The starting design was a 122-residue nanobody (VHH) set against a short-chain dehydrogenase from Pseudomonadota, whose sequence here may represent only one domain.

Target: MSDILNGKVVVVTGASSGIGRAIALRAAEHGARAVIVSDVTETPREGGEPAAEVIRALGVPALFVKADVSKRTENDALVAAACSR

Starting nanobody: QVQLVESGGGVVQAGGSLRLSCAASGSLDNVNSMAWYRQAPGNVRRLVAAIRRSNGGTNYEDSVRGRFTISRDNAENTVSLQMNSLKPEDTAIYYCNVIRLSPSGIGPDKSWGQGTQVTVSS

Folding the sequences together gives this model.
């Protein structure tokens, strides 16, 4: 498996459920240095473990950041959190 | 398909050290990471430490950071957990774990060892 994201901090919005959750897990699989899981809630709609917990178990740092991306101030805070990584 | 055998558990006094080892056999071709979890009485099983197979990246639960070290051998068939400065709250059954992500991205597939008891007395 290629680590094409090696060294990158990846921010995924809508990442607690559905396609966003799958993308966040795949980012960790492809060598992300860290993954920021952003959503309005941490709990996946389909059940199972929160994405950040799975990503941490893959040996990749992960942080859940609650954010409503329809709001500019929350988007700015999300970008700041990713940059601090 | 993967068999996991833990060893190294036991009874130790607070402040002491233990080293857990997990030998994996069978096919590891699709394994993304190896990890240690622990389960204290009456609690859910929780991640302690993980190591990524592809690049050796690690992640630790905050309560063990700086005290526990996960490591792997060069062949990546054995993962170890060095546990220093042990506290009574570290008492738990420790489980070795391998994690696979399916190509579809649906939930992790996990394989578990039988567990090894660690007891830290004060």
């Amino acid at each position: 498996m290629s680590d094409i994201l090696n060294g990158k901090v990846v921010v995924v919005t809508g990442a607690s459920s559905g396609i966003g959750r799958a993308i966040a897990l795949r980012a960790a699989e492809h060598g992300a240095r860290a993954v920021i899981v952003s959503d309005v809630t941490e709990t996946p709609r389909e059940g199972g473990e929160p994405a950040a917990e799975v990503i941490r178990a893959l040996g990749v740092p992960a942080l859940f950041v609650k954010a409503d991306v329809s709001k500019r101030t929350e988007n700015d805070a999300l970008v700041a959190a990713a940059c601090s990584r | 398909q993967v068999q996991l055998v833990e060893s190294g558990g036991g009874v130790v006094q607070a402040g002491g050290s233990l080293r857990l080892s997990c030998a994996a056999s069978g096919s590891l071709d699709n394994v993304n990471s190896m990890a240690w979890y622990r389960q204290a009485p009456g609690n859910v099983r929780r991640l302690v430490a993980a190591i990524r197979r592809s690049n050796g990246g690690t992640n630790y639960e905050d309560s063990v950071r700086g005290r526990f070290t996960i490591s792997r051998d060069n062949a990546e068939n054995t993962v170890s957990l060095q546990m220093n400065s042990l506290k009574p709250e570290d008492t738990a059954i420790y489980y070795c774990n391998v994690i696979r992500l399916s190509p579809s991205g649906i939930g992790p597939d996990k394989s578990w060892g039988q567990g090894t008891q660690v007891t830290v007395s004060s």

With residues numbered sequentially along each chain, not by an antibody scheme, the interface centred on a target helix ending in Arg56, Ala57 and Leu58. Around it sat the binder's Ser33 from CDR1, Leu47 from the framework, Ala50 and Asn59 from CDR2, and Ile99 from CDR3. Other CDR2 and CDR3 residues reached a second target helix, bearing Leu25, Arg26 and Glu29, and formed salt bridges with target Asp3 and Glu49. All structures and binding effects described here were computed, and experiments might show something different.

Round 1 made Gly57→Gln + Pro108→Asn, and predicted binding was about the same. In CDR2, Gly57 had only grazed target Gly59, whereas glutamine reached out to hydrogen-bond with the backbone of target Ala32. In CDR3, Asn108 lay against target Val54 as proline had. The added contacts brought no net gain, so the starting sequence remained the working design.

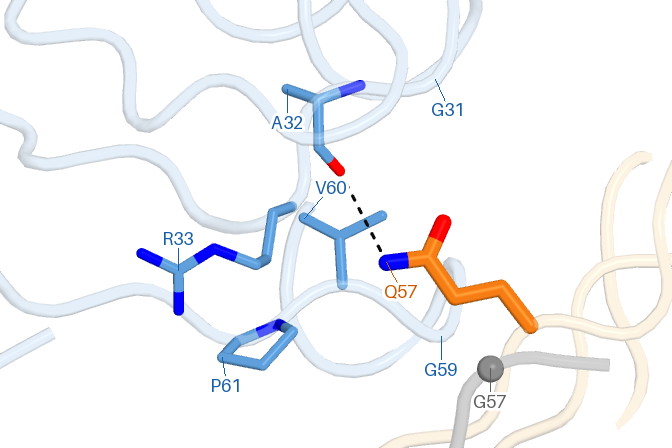
Gly57→Gln near target Ala32 and Gly59, with the old side chain gray, the new one orange and target residues blue. In every panel, a dashed line is a polar contact in that particular model; the discussion ignores those that don't recur across predictions.

In round 2, Pro103→Asp + Lys110→Leu weakened predicted binding. The backbone of Pro103 had hydrogen-bonded to target Arg26, and Lys110 had paired with target Glu49. Neither replacement held a steady contact, and the binder's Pro108 left target Val54. CDR3 had apparently lost two polar anchors, though their separate costs were unknown.

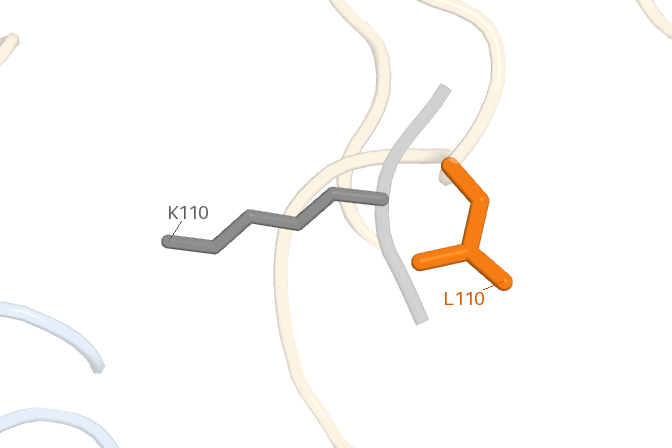
Lys110→Leu, with the old binder laid onto the new pose and no target residue close enough to draw.

Round 3 combined Ser54→Asn + Gly57→Leu in CDR2, and predicted binding was weaker. Leu57 gained packing against target Gly59 and Val60, but Asn54 lost the hydrogen bond that serine had made to target Asp3. The new nonpolar contact may have been too little to compensate.

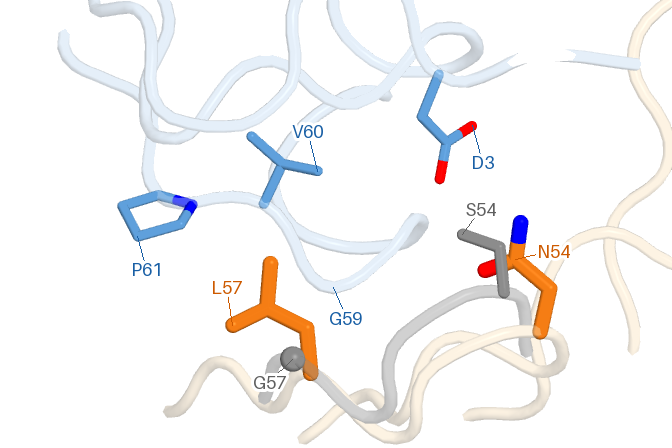
Ser54→Asn + Gly57→Leu near target Asp3, Gly59 and Val60.

Asn32→His + Leu101→Asn, in round 4, also gave weaker predicted binding. His32 in CDR1 met target Met1, Glu29 and Leu58 more fully than asparagine had. In CDR3, however, Asn101 gave up leucine's packing against target Leu25, Glu29 and Leu58, and the binder's Pro103 and Pro108 lost contacts too. A polar amide probably suited the space between two target leucines poorly.

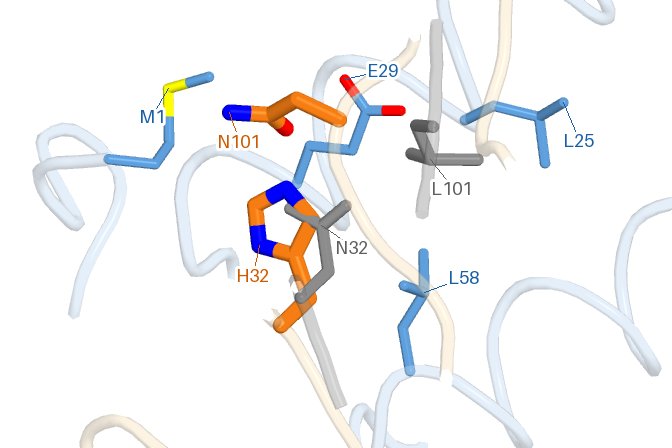
Asn32→His + Leu101→Asn near target Met1, Leu25, Glu29 and Leu58.

With Ser33→Glu + Pro103→Val in round 5, predicted binding became far weaker. Ser33 had hydrogen-bonded to the backbone of target Ala57 and rested against Leu58, while the binder's Pro103 had held target Arg26. The variant could not be placed reliably. A long, charged side chain may have crowded the helix end, although losing the proline could also have mattered.

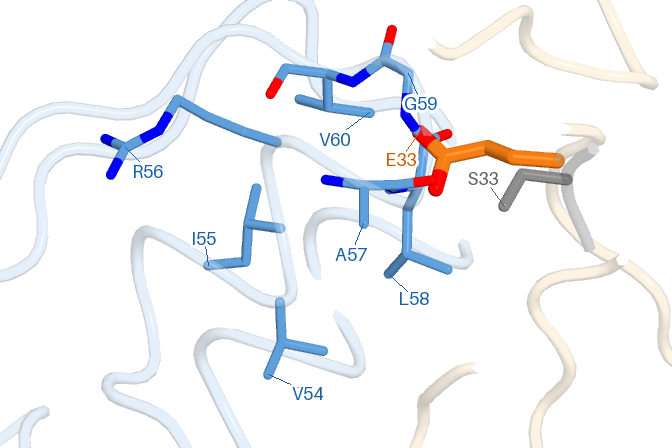
Ser33→Glu overlaid on the earlier pose, near target Ala57 and Leu58.

Round 6 tried Ala50→Ser + Arg52→Thr in CDR2, leaving predicted binding essentially unchanged. Ser50 kept alanine's contact with target Ala57 and added a hydrogen bond to its backbone. Thr52 lost arginine's salt bridge to target Asp3 and its hydrogen bonds to the backbone of target Ala28 and Glu29. The nanobody shifted, bringing its Leu47 against target Glu53, and gains seemed to balance losses. Neither mutation was kept.

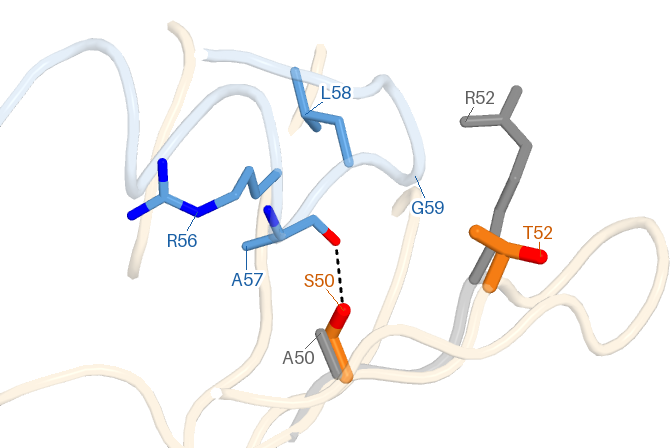
Ala50→Ser + Arg52→Thr near target Ala57, Leu58 and Gly59, with the old binder laid onto the new pose.

Round 7 tested Ser33→Trp alone, and predicted binding was much weaker. No dependable pose emerged, and this time the effect belonged to one position. Serine's small hydroxyl had fitted against the backbone of target Ala57, where there was probably no room for an indole ring.

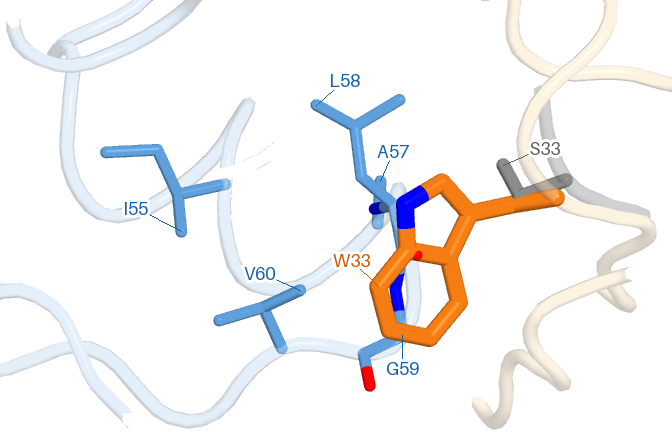
Ser33→Trp overlaid on the earlier pose, near target Ala57 and Leu58.

Arg52→Tyr + Pro108→Phe followed in round 8 and made predicted binding far weaker. Aromatic rings replaced both the arginine that had bridged to target Asp3 and the proline that had lain on target Val54. Excess bulk at either site was a plausible cause, but there was no trustworthy pose in which to check it.

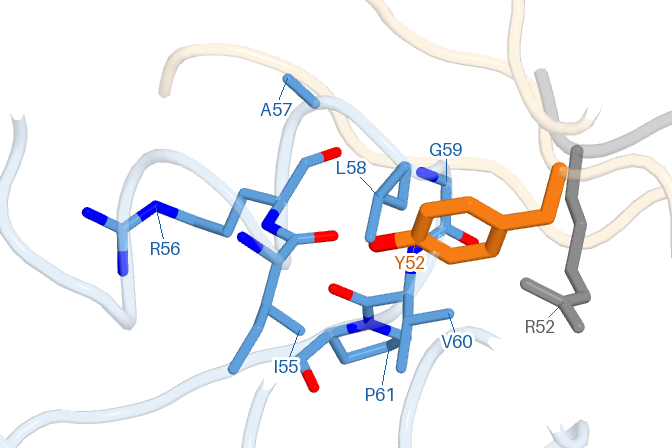
Arg52→Tyr overlaid on the earlier pose, near target Leu58, Gly59 and Val60.

In round 9, Asn59→Val + Gly107→Glu sharply weakened predicted binding. Valine had no side-chain group to replace the hydrogen bond from Asn59 to the backbone of target Arg56. Gly107 had only brushed target Arg21, but may have given CDR3 needed flexibility. The variant's placement was too uncertain to distinguish these explanations.

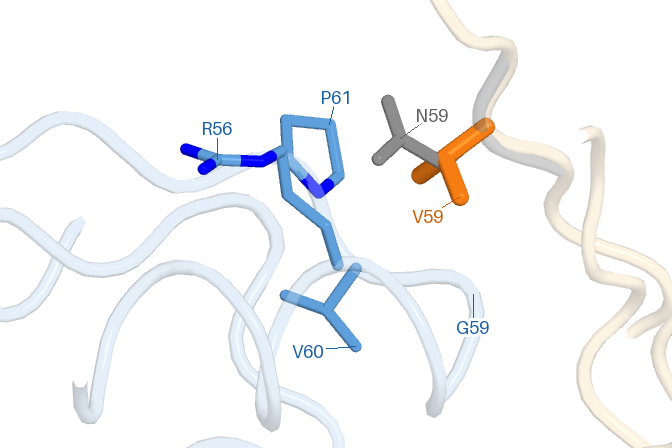
Asn59→Val overlaid on the earlier pose, near target Arg56 and Gly59.

Round 10 made the single CDR3 mutation Gly105→Ser, and predicted binding hardly moved. Glycine had lightly touched target Ala22 and Leu25, and serine found no steady partner. Its hydroxyl apparently added nothing, and the working design was still the starting sequence.

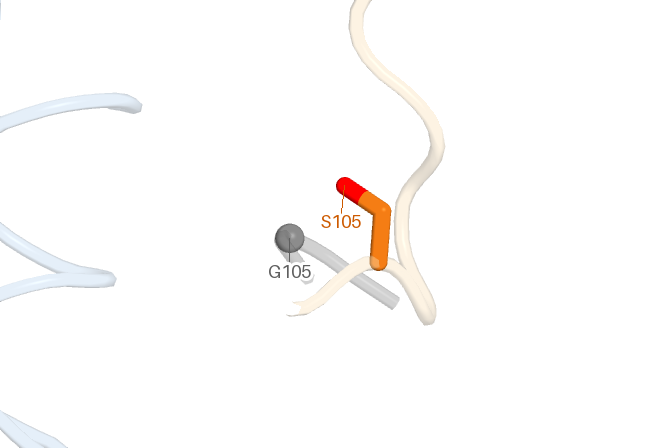
Gly105→Ser, with the old binder laid onto the new pose and no target residue close enough to draw.

Round 11 introduced Arg52→Met + Ile106→Thr, and predicted binding was stronger. Met52 exchanged arginine's polar links to target Asp3, Ala28 and Glu29 for packing against target Leu58, while the binder's Asn59 gained contact with target Val60. A flexible, nonpolar side chain can mould to a leucine without the cost of stripping water from a charge, which may explain the gain. CDR3 position 106 had no steady contact before or after, but an indirect contribution remained possible. Both mutations entered the working design.

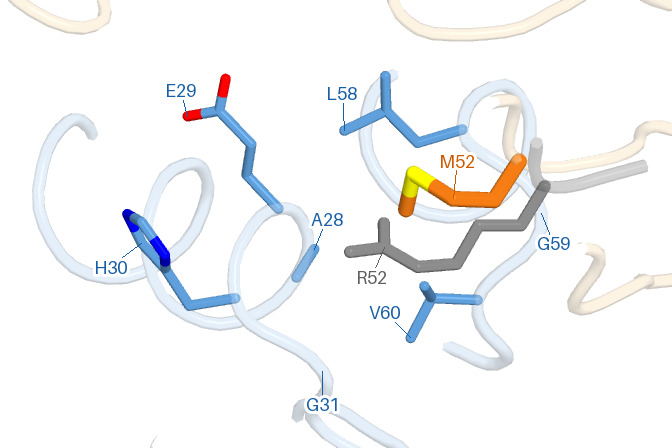
Arg52→Met near target Ala28, Glu29 and Leu58.

Lys110→Arg, alone in round 12, strengthened predicted binding further and was carried forward. Both side chains formed a salt bridge with target Glu49, so the contacts themselves did not explain the difference. Arginine's longer reach and flat guanidinium group may have met the carboxylate with better geometry.

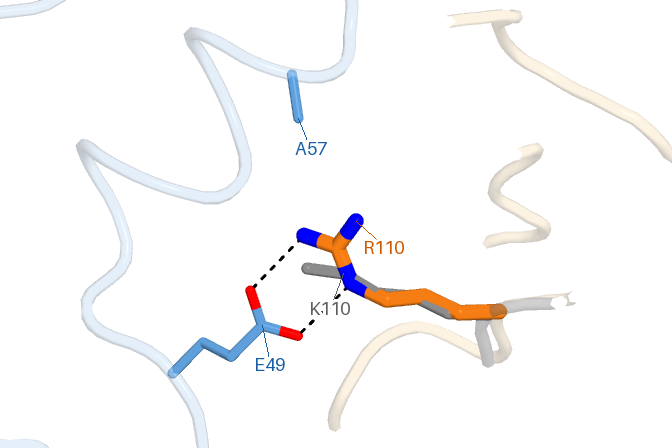
Lys110→Arg near target Glu49 and Ala57.

After Ala50→Asn + Thr106→Met in round 13, predicted binding was far weaker. Ala50 had sat directly against target Ala57, while Thr106 had scarcely reached target Arg21. The variant had no reliable pose. Since serine had been tolerated at position 50, asparagine may have exceeded the available space, though Met106 could not be ruled out.

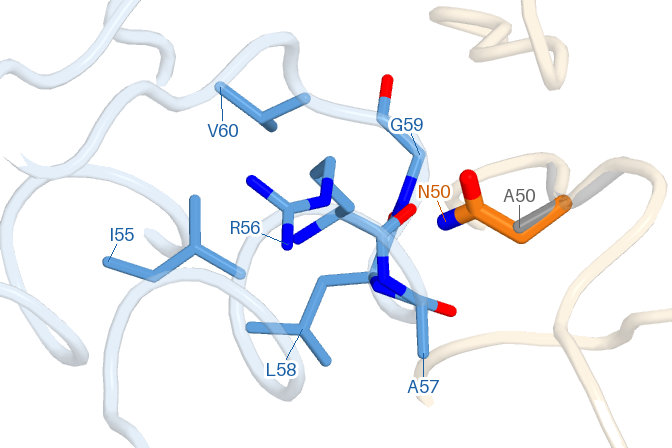
Ala50→Asn overlaid on the earlier pose, near target Arg56, Ala57 and Leu58.

Round 14 paired Gly57→Gln + Ile99→Leu and yielded stronger predicted binding. Where glycine had offered almost nothing, Gln57 hydrogen-bonded to the backbone of target Arg33 and leaned on target Val60. Leu99 covered target Ala57 and Leu58, as isoleucine had. The binder's Asn32 and Leu101 gained packing against target Leu58 and Leu25 respectively, while its Thr58 lost a backbone hydrogen bond to target Gly59. Gln57 had brought no net gain in round 1, so the benefit may have depended on Leu99 or the other sequence differences. Both mutations joined the working design.

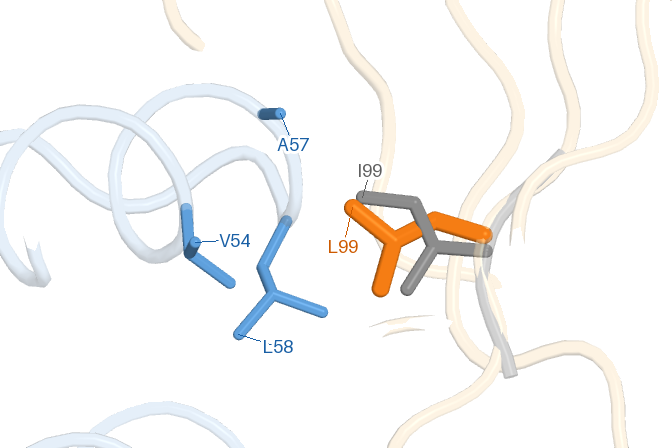
Ile99→Leu near target Val54, Ala57 and Leu58.

In round 15, Ile51→Val + Met52→Phe in CDR2 left predicted binding much weaker. Position 51 stayed marginal to the interface. Phe52 kept methionine's packing and backbone hydrogen bond with target Leu58 and also pressed against target Glu29. However, the binder's Asn32 lost a hydrogen bond to that glutamate, and its Leu101 came away from target Leu25. The rigid ring may have disturbed its neighbours, although it was not tested alone.

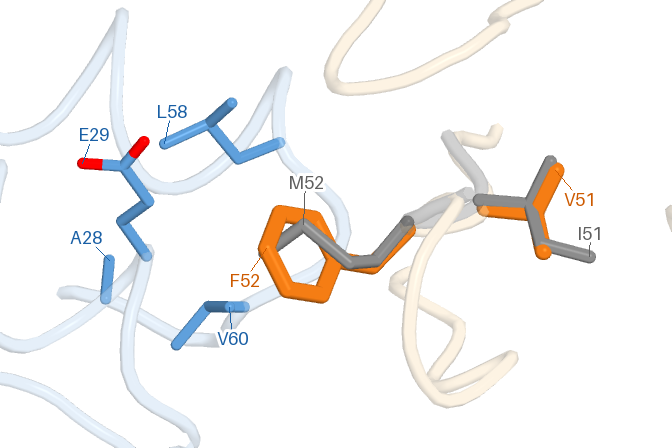
Ile51→Val + Met52→Phe near target Glu29 and Leu58.

Round 16 brought Ser33→Met + Gly107→Asp, with far weaker predicted binding. In the working design, Ser33 had bonded to the backbone of target Ala57, and the backbone of Gly107 to target Arg21. Although aspartate might have attracted that arginine, no convincing pose was found. Crowding at position 33, a less flexible CDR3, or both could have been responsible.

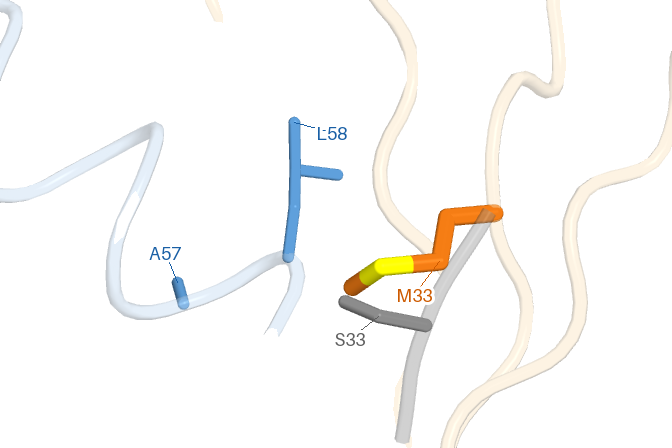
Ser33→Met near target Ala57 and Leu58.

Thr58→Gln + Asn59→Gln, in round 17, weakened predicted binding. CDR2 position 58 only skimmed target Gly59 with either side chain. The binder's Gln59 still lay against target Arg56 and Gly59, but lost asparagine's hydrogen bond to the Arg56 backbone and its contact with target Val60. One extra methylene probably put the amide out of register.

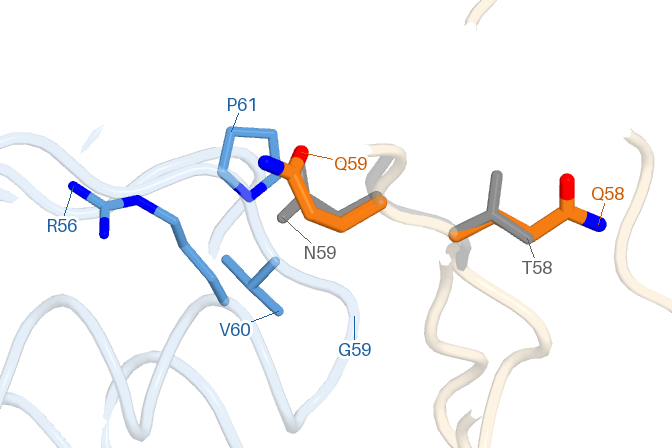
Thr58→Gln + Asn59→Gln near target Arg56, Gly59 and Val60.

Round 18 made Ser33→Arg + Gln57→Ala, and predicted binding was much weaker. Alanine removed the amide that had reached the backbone of target Arg33, while arginine put a long, charged group where serine had fitted beside target Ala57. The complex could not be modelled with confidence, as with every other enlargement of binder position 33.

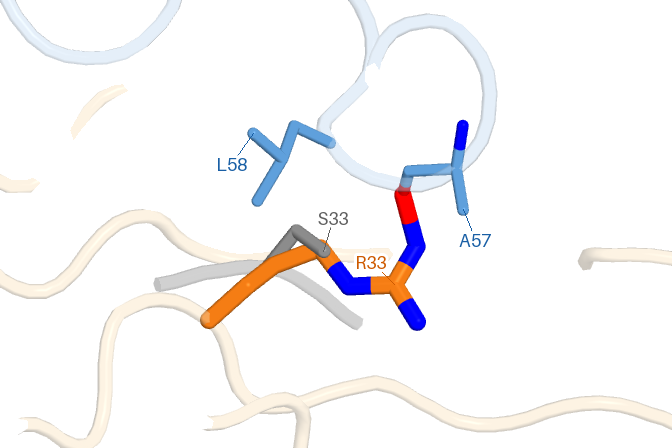
Ser33→Arg near target Ala57 and Leu58.

The best design overall was the working design from round 14, carrying Arg52→Met + Gly57→Gln + Ile99→Leu + Ile106→Thr + Lys110→Arg. Its predicted binding was far stronger than that of the start, and its interface was modelled with moderate confidence.

Final nanobody: QVQLVESGGGVVQAGGSLRLSCAASGSLDNVNSMAWYRQAPGNVRRLVAAIMRSNGQTNYEDSVRGRFTISRDNAENTVSLQMNSLKPEDTAIYYCNVLRLSPSGTGPDRSWGQGTQVTVSS

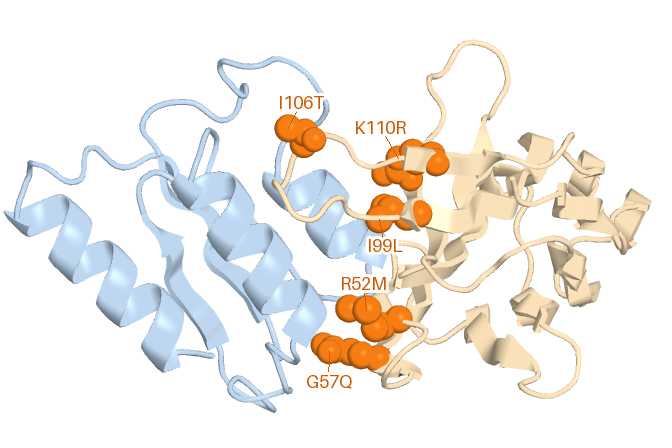
The whole final complex, with the target pale blue, the binder pale orange and side chains that differ from the start as orange spheres.

The predictions favored a binder that enclosed target Ala57 and Leu58 with small residues at the closest positions, Ser33 and Ala50, and nonpolar, nonaromatic side chains around them, Met52, Leu99 and Leu101. Beside this core, they favored amides of suitable length to reach the target's backbone, with Asn59 bonding to target Arg56 and Gln57 to target Arg33. Along CDR3, backbone hydrogen bonds tied Pro103 to target Arg26, and Gly105 and Gly107 to target Arg21. A positive charge at position 110 met target Glu49, and arginine there was the only gain traced to a single mutation.

The clearest thing to avoid in these predictions was a large side chain at binder position 33. Paired mutations also argued, less conclusively, against aromatic rings at 52, anything larger than serine at 50, a polar residue at 101, an acidic one at 107, and the loss of Asn59, Pro103 or the charge at 110.